Target, the fungal cytochrome c oxidase assembly factor 5: MPSCDEIRTELIECVQKSPCMTEHRYTMQQCMEKDNLPLITEECMAIKKSFGDCKRSLLNMRYRFRGVKSQNT

Starting binder, a nanobody (VHH): EVQLVESGGGLVQAGGSLRLFCAASGFTIDLYAVAWLRQAPGKRREWVAYIDTLDRITYADSVRDRFTISRDNAKNTVSLQMNSLKPEDTAIYFCAAALLQLLKNPGDEGGYNHWGQGTQVTVSS

The site lay mostly on the target's helices. Its nonpolar residues, including Cys4, Leu11, Ile12, Met28, Met32 and Phe51, sat among polar and charged ones such as Arg8, Gln29, Glu33, Lys48 and Lys55. The nanobody met this surface with all three of its binding loops, CDR1, CDR2 and CDR3. Residues are numbered sequentially along each chain, not by an antibody scheme. All structures and changes in binding were computed, and none was measured in the lab. Each variant was built on the running best and compared with it, beginning with the starting design.

The first variant carried Leu54→Pro in CDR2, where the leucine had rested against the target's Cys4 and Phe51. Predicted binding was weaker. The variant could not be placed reliably on the target, so its contacts were unknown. Proline is shorter than leucine and restricts the backbone, and either property could have spoiled the fit.

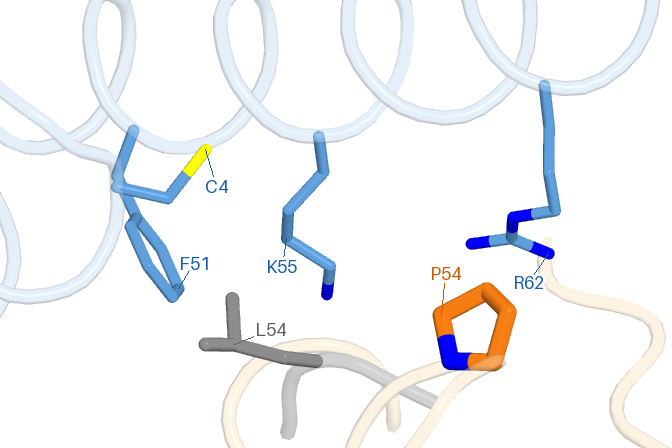
Leu54→Pro laid onto the earlier design's pose, with the old side chain in gray, the new one in orange and the target's Cys4, Phe51, Lys55 and Arg62 in blue. The close-ups each come from a single predicted structure, whose polar contacts are dashed; some don't hold up in repeat predictions, and the text doesn't count them.

In CDR1, Gly26→Asn added a side chain to a residue whose backbone was hydrogen-bonded to that of the target's Lys34. Predicted binding was about the same, and glycine stayed. No dependable pose emerged, although a bond between backbones need not require a particular side chain, which may explain the tolerance.

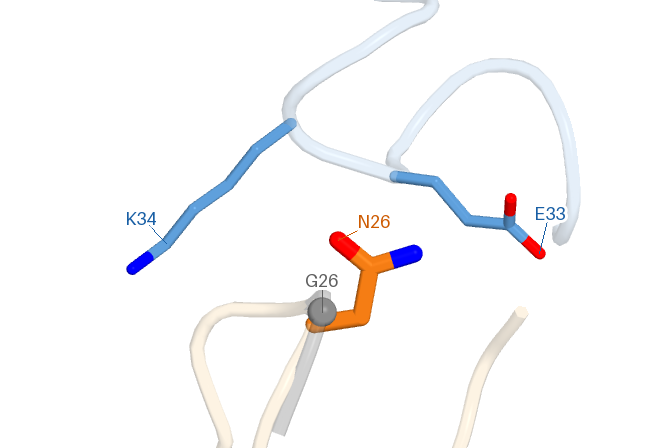
Gly26→Asn beside the target's Glu33 and Lys34.

Leu100→Ile altered a CDR3 residue that lay against the target's Arg8, Leu11 and Ile12 and made a backbone hydrogen bond to Arg8. This variant was expected to be a weaker binder, and its position on the target was uncertain. Isoleucine matches leucine in size but branches closer to the backbone, so shape probably mattered here as well as hydrophobicity.

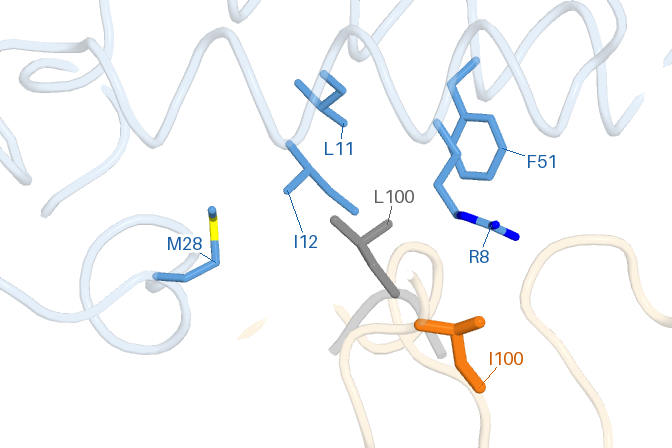
Leu100→Ile with the target's Arg8, Leu11, Ile12, Met28 and Phe51.

Further along CDR3, His114→Tyr replaced a residue with no consistent contact with the target. Predicted binding was stronger, and this variant became the running best. The tyrosine lay against the target's Gln29 and formed a hydrogen bond to Glu33, while the binder's Leu31 lost touch with the target's Met32. An idle position had joined the interface, though this result alone could not tell whether the ring or its hydroxyl was responsible.

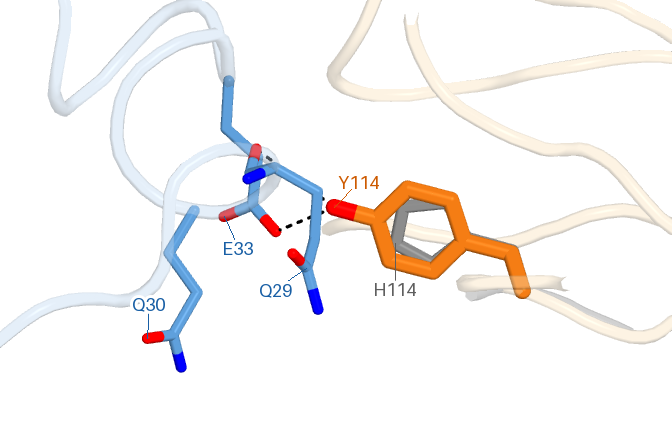
His114→Tyr near the target's Gln29, Gln30 and Glu33.

With Tyr114 in place, Leu99→Trp enlarged a CDR3 side chain that touched the target's Met28, Gln29 and Met32. The prediction was for weaker binding. There was no trustworthy pose to inspect, but tryptophan's rigid double ring may have been too bulky for the space that leucine occupied.

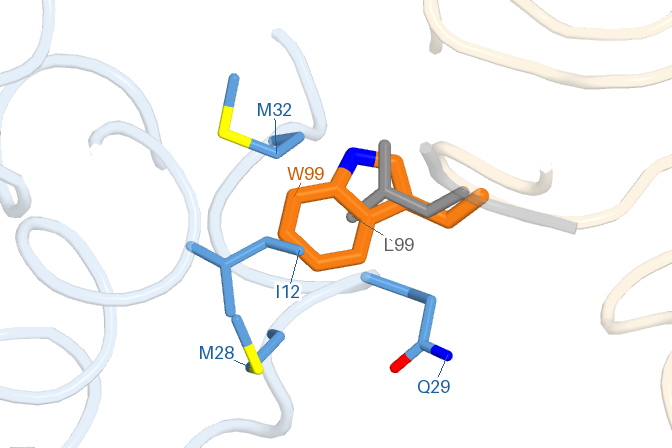
Leu99→Trp with the target's Ile12, Met28, Gln29 and Met32.

Leu99→Ser put a small polar residue at the same contact with Met28, Gln29 and Met32. It too was expected to be a weaker binder, and it too lacked a well-defined pose. Serine offers little nonpolar surface to methionines. Together, the two substitutions suggested that this patch suited a hydrophobic side chain of medium size, and Leu99 remained.

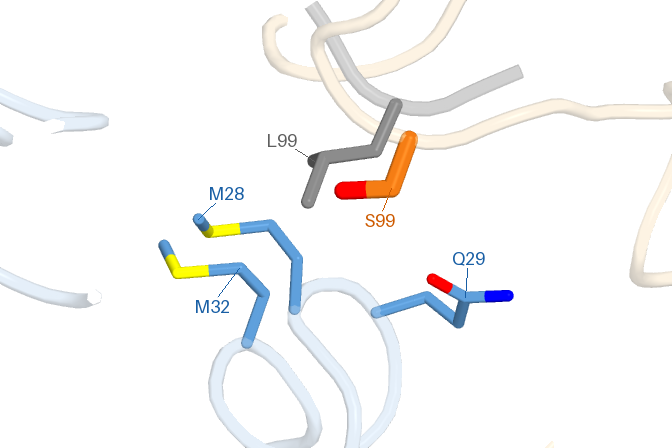
Leu99→Ser with the target's Met28, Gln29 and Met32.

Back in CDR2 came Leu54→Asp. In the running best, this leucine touched the target's Cys4, Phe51 and Lys55 and made a backbone hydrogen bond to Arg62. Predicted binding weakened, and the new contacts could not be established. Despite the positive residues nearby, pressing a carboxylate against cysteine and phenylalanine probably carried a cost, since charged groups give up their water reluctantly.

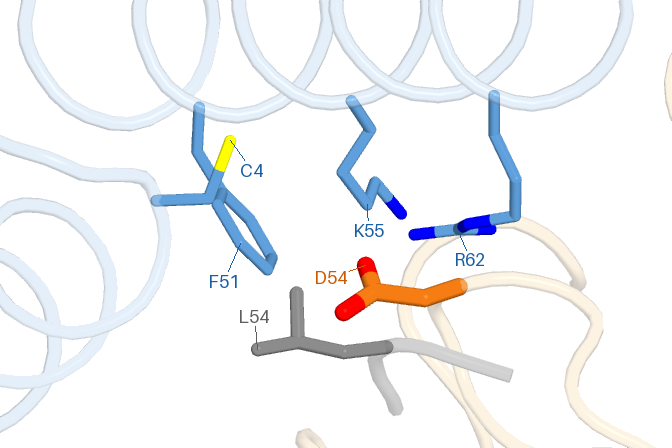
Leu54→Asp among the target's Cys4, Phe51, Lys55 and Arg62.

Thr28→Asp placed the same acidic side chain in CDR1. The threonine had touched the target's Lys34 in the starting design but had no lasting partner in the running best. Predicted binding was much stronger, and the substitution was carried forward. Asp28 formed a salt bridge with the target's Lys48. Elsewhere, the binder's Asp30 and Asp55 gained salt bridges to the target's Lys55, and Tyr114 gained a hydrogen bond to Gln29. In exchange, the binder's Leu54 lost its contacts with Lys55 and Arg62, and its Asp55 no longer touched the target's Leu59. Pairing an acid with Lys48 was the likeliest source of the gain, perhaps helped by these wider adjustments.

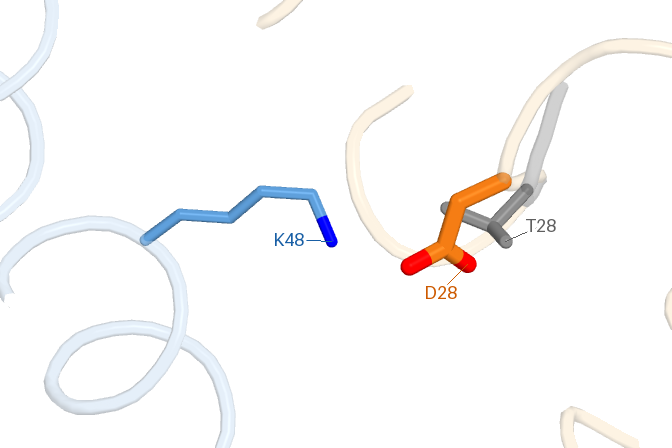
Thr28→Asp beside the target's Lys48.

On the design carrying Asp28 and Tyr114, Leu54→Tyr replaced a leucine that now touched the target's Cys4, Asp5 and Phe51. The result was weaker predicted binding. Tyrosine kept those neighbours, reached Lys55 and Leu58, and made a hydrogen bond to Asp5 and a backbone one to Arg62. However, the binder's Asp55 lost its salt bridge and Tyr114 its hydrogen bond to Gln29. The binder's Thr53 came against Phe51, and its Arg56 approached the similarly charged Arg62 of the target. Making room for the ring may have cost more than the added contacts returned.

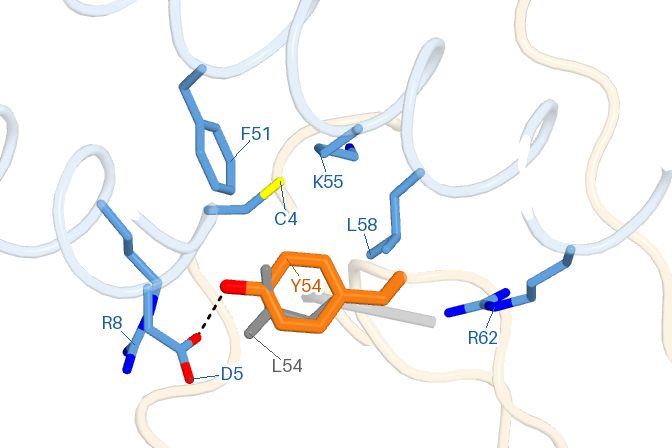
Leu54→Tyr with target residues including Cys4, Asp5, Phe51, Lys55, Leu58 and Arg62.

Next door in CDR2, Thr53→Val exchanged a hydroxyl for a methyl group on a residue that made a backbone hydrogen bond to the target's Lys55. The variant was expected to be a stronger binder and became the running best. Valine preserved that bond and settled against the target's Phe51, although the binder's Asp55 lost its salt bridge to Lys55. Threonine and valine have nearly the same shape, so the benefit probably came from offering the aromatic ring a wholly nonpolar neighbour.

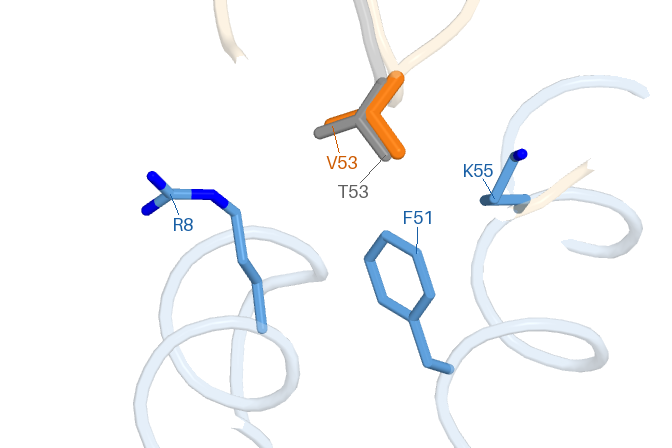
Thr53→Val with the target's Arg8, Phe51 and Lys55.

Tyr114→His restored the starting residue in CDR3, where tyrosine lay against the target's Gln29 and was hydrogen-bonded to both Gln29 and Glu33. Predicted binding became weaker, so tyrosine was kept. Histidine retained the contacts with Gln29 but not the bond to Glu33. Either that missing bond or the smaller, more polar ring could have accounted for the difference.

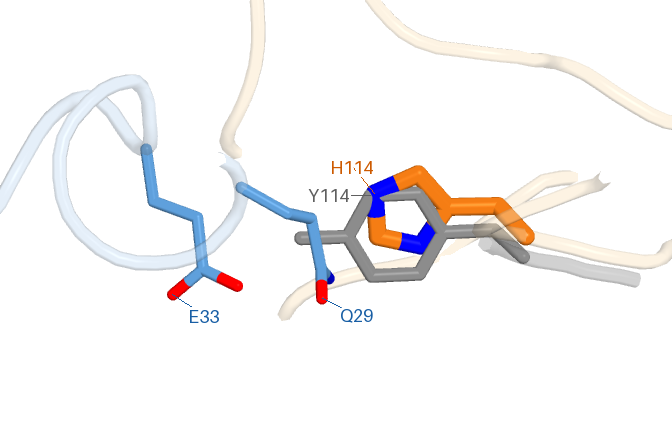
Tyr114→His beside the target's Gln29 and Glu33.

Leu54→Trp brought the largest side chain to the CDR2 contact with the target's Cys4 and Phe51. This was expected to be a much weaker binder. Tryptophan also touched Asp5 and Lys55 and made a backbone hydrogen bond to Arg62, but the binder's Asp28 lost its salt bridge to Lys48, and its Leu102 parted from Arg8. A close approach of like charges, the binder's Glu1 and the target's Asp35, also disappeared. As with tyrosine, a large ring here seemed to gain local contact by disturbing the rest of the interface.

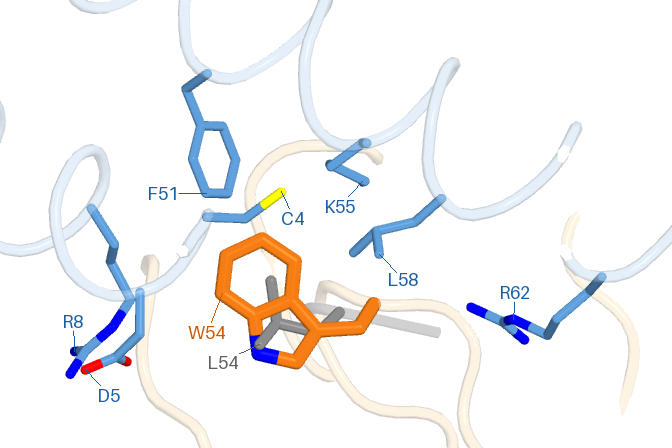
Leu54→Trp with target residues including Cys4, Asp5, Phe51, Lys55 and Arg62.

In CDR3, Leu100→Tyr replaced a leucine that by now touched the target's Phe51 as well as Arg8, Leu11 and Ile12, and still made its backbone hydrogen bond to Arg8. Predicted binding was far weaker. The modelled complex was too uncertain to read, but a long ring with a polar tip plausibly fitted poorly among these largely nonpolar neighbours.

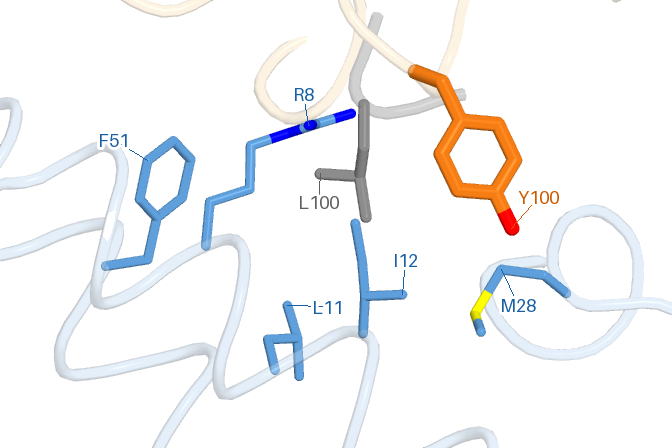
Leu100→Tyr with the target's Arg8, Leu11, Ile12, Met28 and Phe51.

Asp28→Thr returned the starting residue to CDR1 in place of the acid paired with the target's Lys48. Binding was predicted to be weaker, and Asp28 stayed. Threonine found no regular partner, the binder's Asp30 lost its salt bridge to Lys55, and Tyr114 lost its hydrogen bond to Gln29. The binder's Arg71 no longer sat near the like charge of Lys55, which apparently did not compensate. The reversal supported the idea that Asp28 helped steady contacts beyond its own.

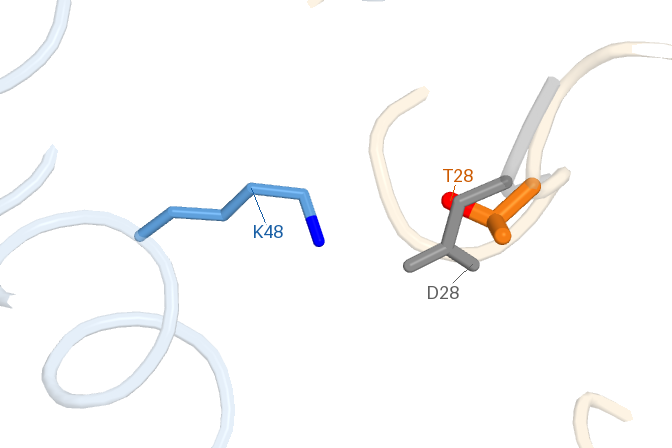
Asp28→Thr beside the target's Lys48.

Tyr114→Phe removed only the hydroxyl from the CDR3 residue that contacted the target's Gln29 and Glu33. Predicted binding was essentially unchanged, and the running best kept tyrosine. Phenylalanine still lay against Gln29 but made no hydrogen bonds to the target. Those bonds therefore seemed dispensable, and tyrosine's advantage over histidine more likely came from its larger, less polar ring.

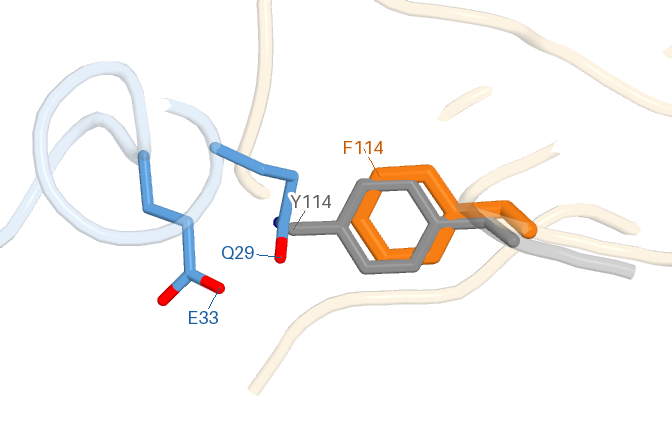
Tyr114→Phe beside the target's Gln29 and Glu33.

Leu31→Ile changed the branching of a CDR1 side chain that rested on the target's Lys48 and Phe51. The variant was expected to bind about as well, and leucine was retained. Isoleucine kept the contact with Phe51 and traded Lys48 for Met32, apparently an even exchange. This position seemed less particular about shape than position 100 had been with the same substitution.

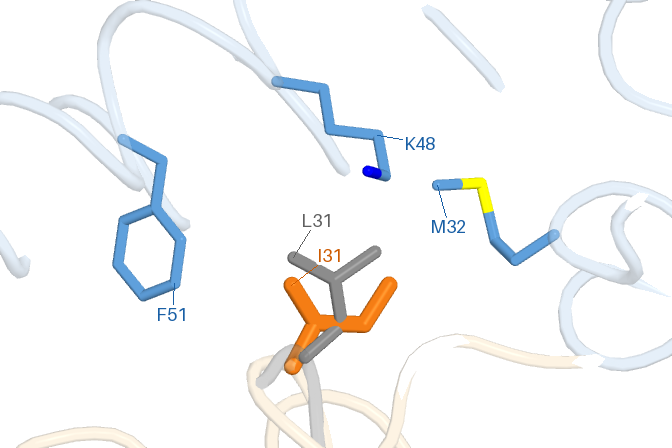
Leu31→Ile with the target's Met32, Lys48 and Phe51.

Leu100→Arg introduced a positive charge where the CDR3 leucine met the target's Arg8, Leu11, Ile12 and Phe51. Much weaker binding was predicted. Arginine made no persistent contact with the target. Meanwhile the binder's Leu102 left Arg8, its Leu31 and Val53 took up contacts with that residue, and its Leu54 touched Lys55. The nanobody appeared to have shifted, probably because a nonpolar patch bordered by the target's own arginine was a poor place for another positive charge.

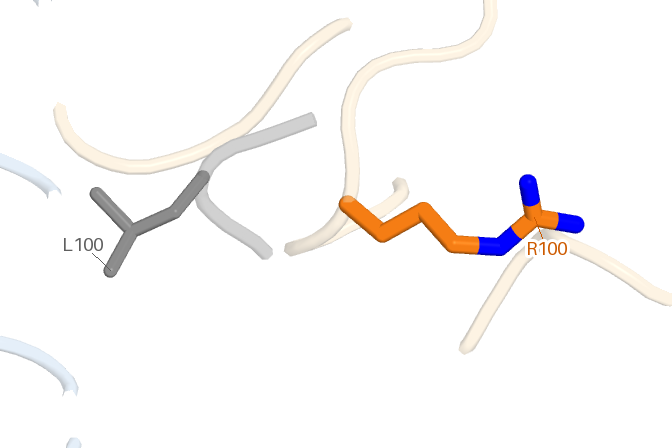
Leu100→Arg, with the earlier binder laid onto the new pose and no target residue near enough to be drawn.

The best design overall combined Thr28→Asp, Thr53→Val and His114→Tyr. Its interface was modelled with confidence, and it was expected to be a much stronger binder than the starting design.

Its sequence: EVQLVESGGGLVQAGGSLRLFCAASGFDIDLYAVAWLRQAPGKRREWVAYIDVLDRITYADSVRDRFTISRDNAKNTVSLQMNSLKPEDTAIYFCAAALLQLLKNPGDEGGYNYWGQGTQVTVSS

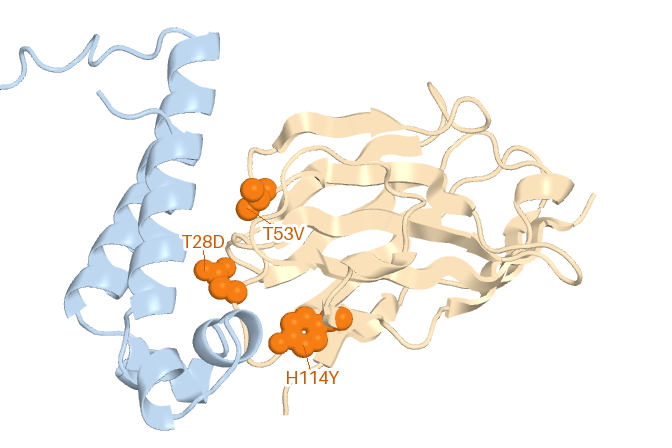
The whole final complex, with the target in pale blue, the binder in pale orange and the side chains that differ from the start as orange spheres.

Against this target, the predictions favored a closely fitted nonpolar core with acidic residues beside it. The core relied on the binder's Leu54 against Cys4 and Phe51, Leu99 against Met28, Gln29 and Met32, and Leu100 against Arg8, Leu11, Ile12 and Phe51. Valine was preferred to threonine at binder position 53, next to Phe51, while either leucine or isoleucine served at 31. Around the core, the predictions favored aspartate at 28 to pair with the target's Lys48, accompanied by the binder's Asp30 at Lys55, and tyrosine or phenylalanine at 114 to lie against Gln29. They argued against proline, aspartate or large rings at 54, a much larger or a small polar residue at 99, and altered branching, tyrosine or arginine at 100. At all three positions, leucine was predicted to bind better than every replacement tried, even those that touched more of the target.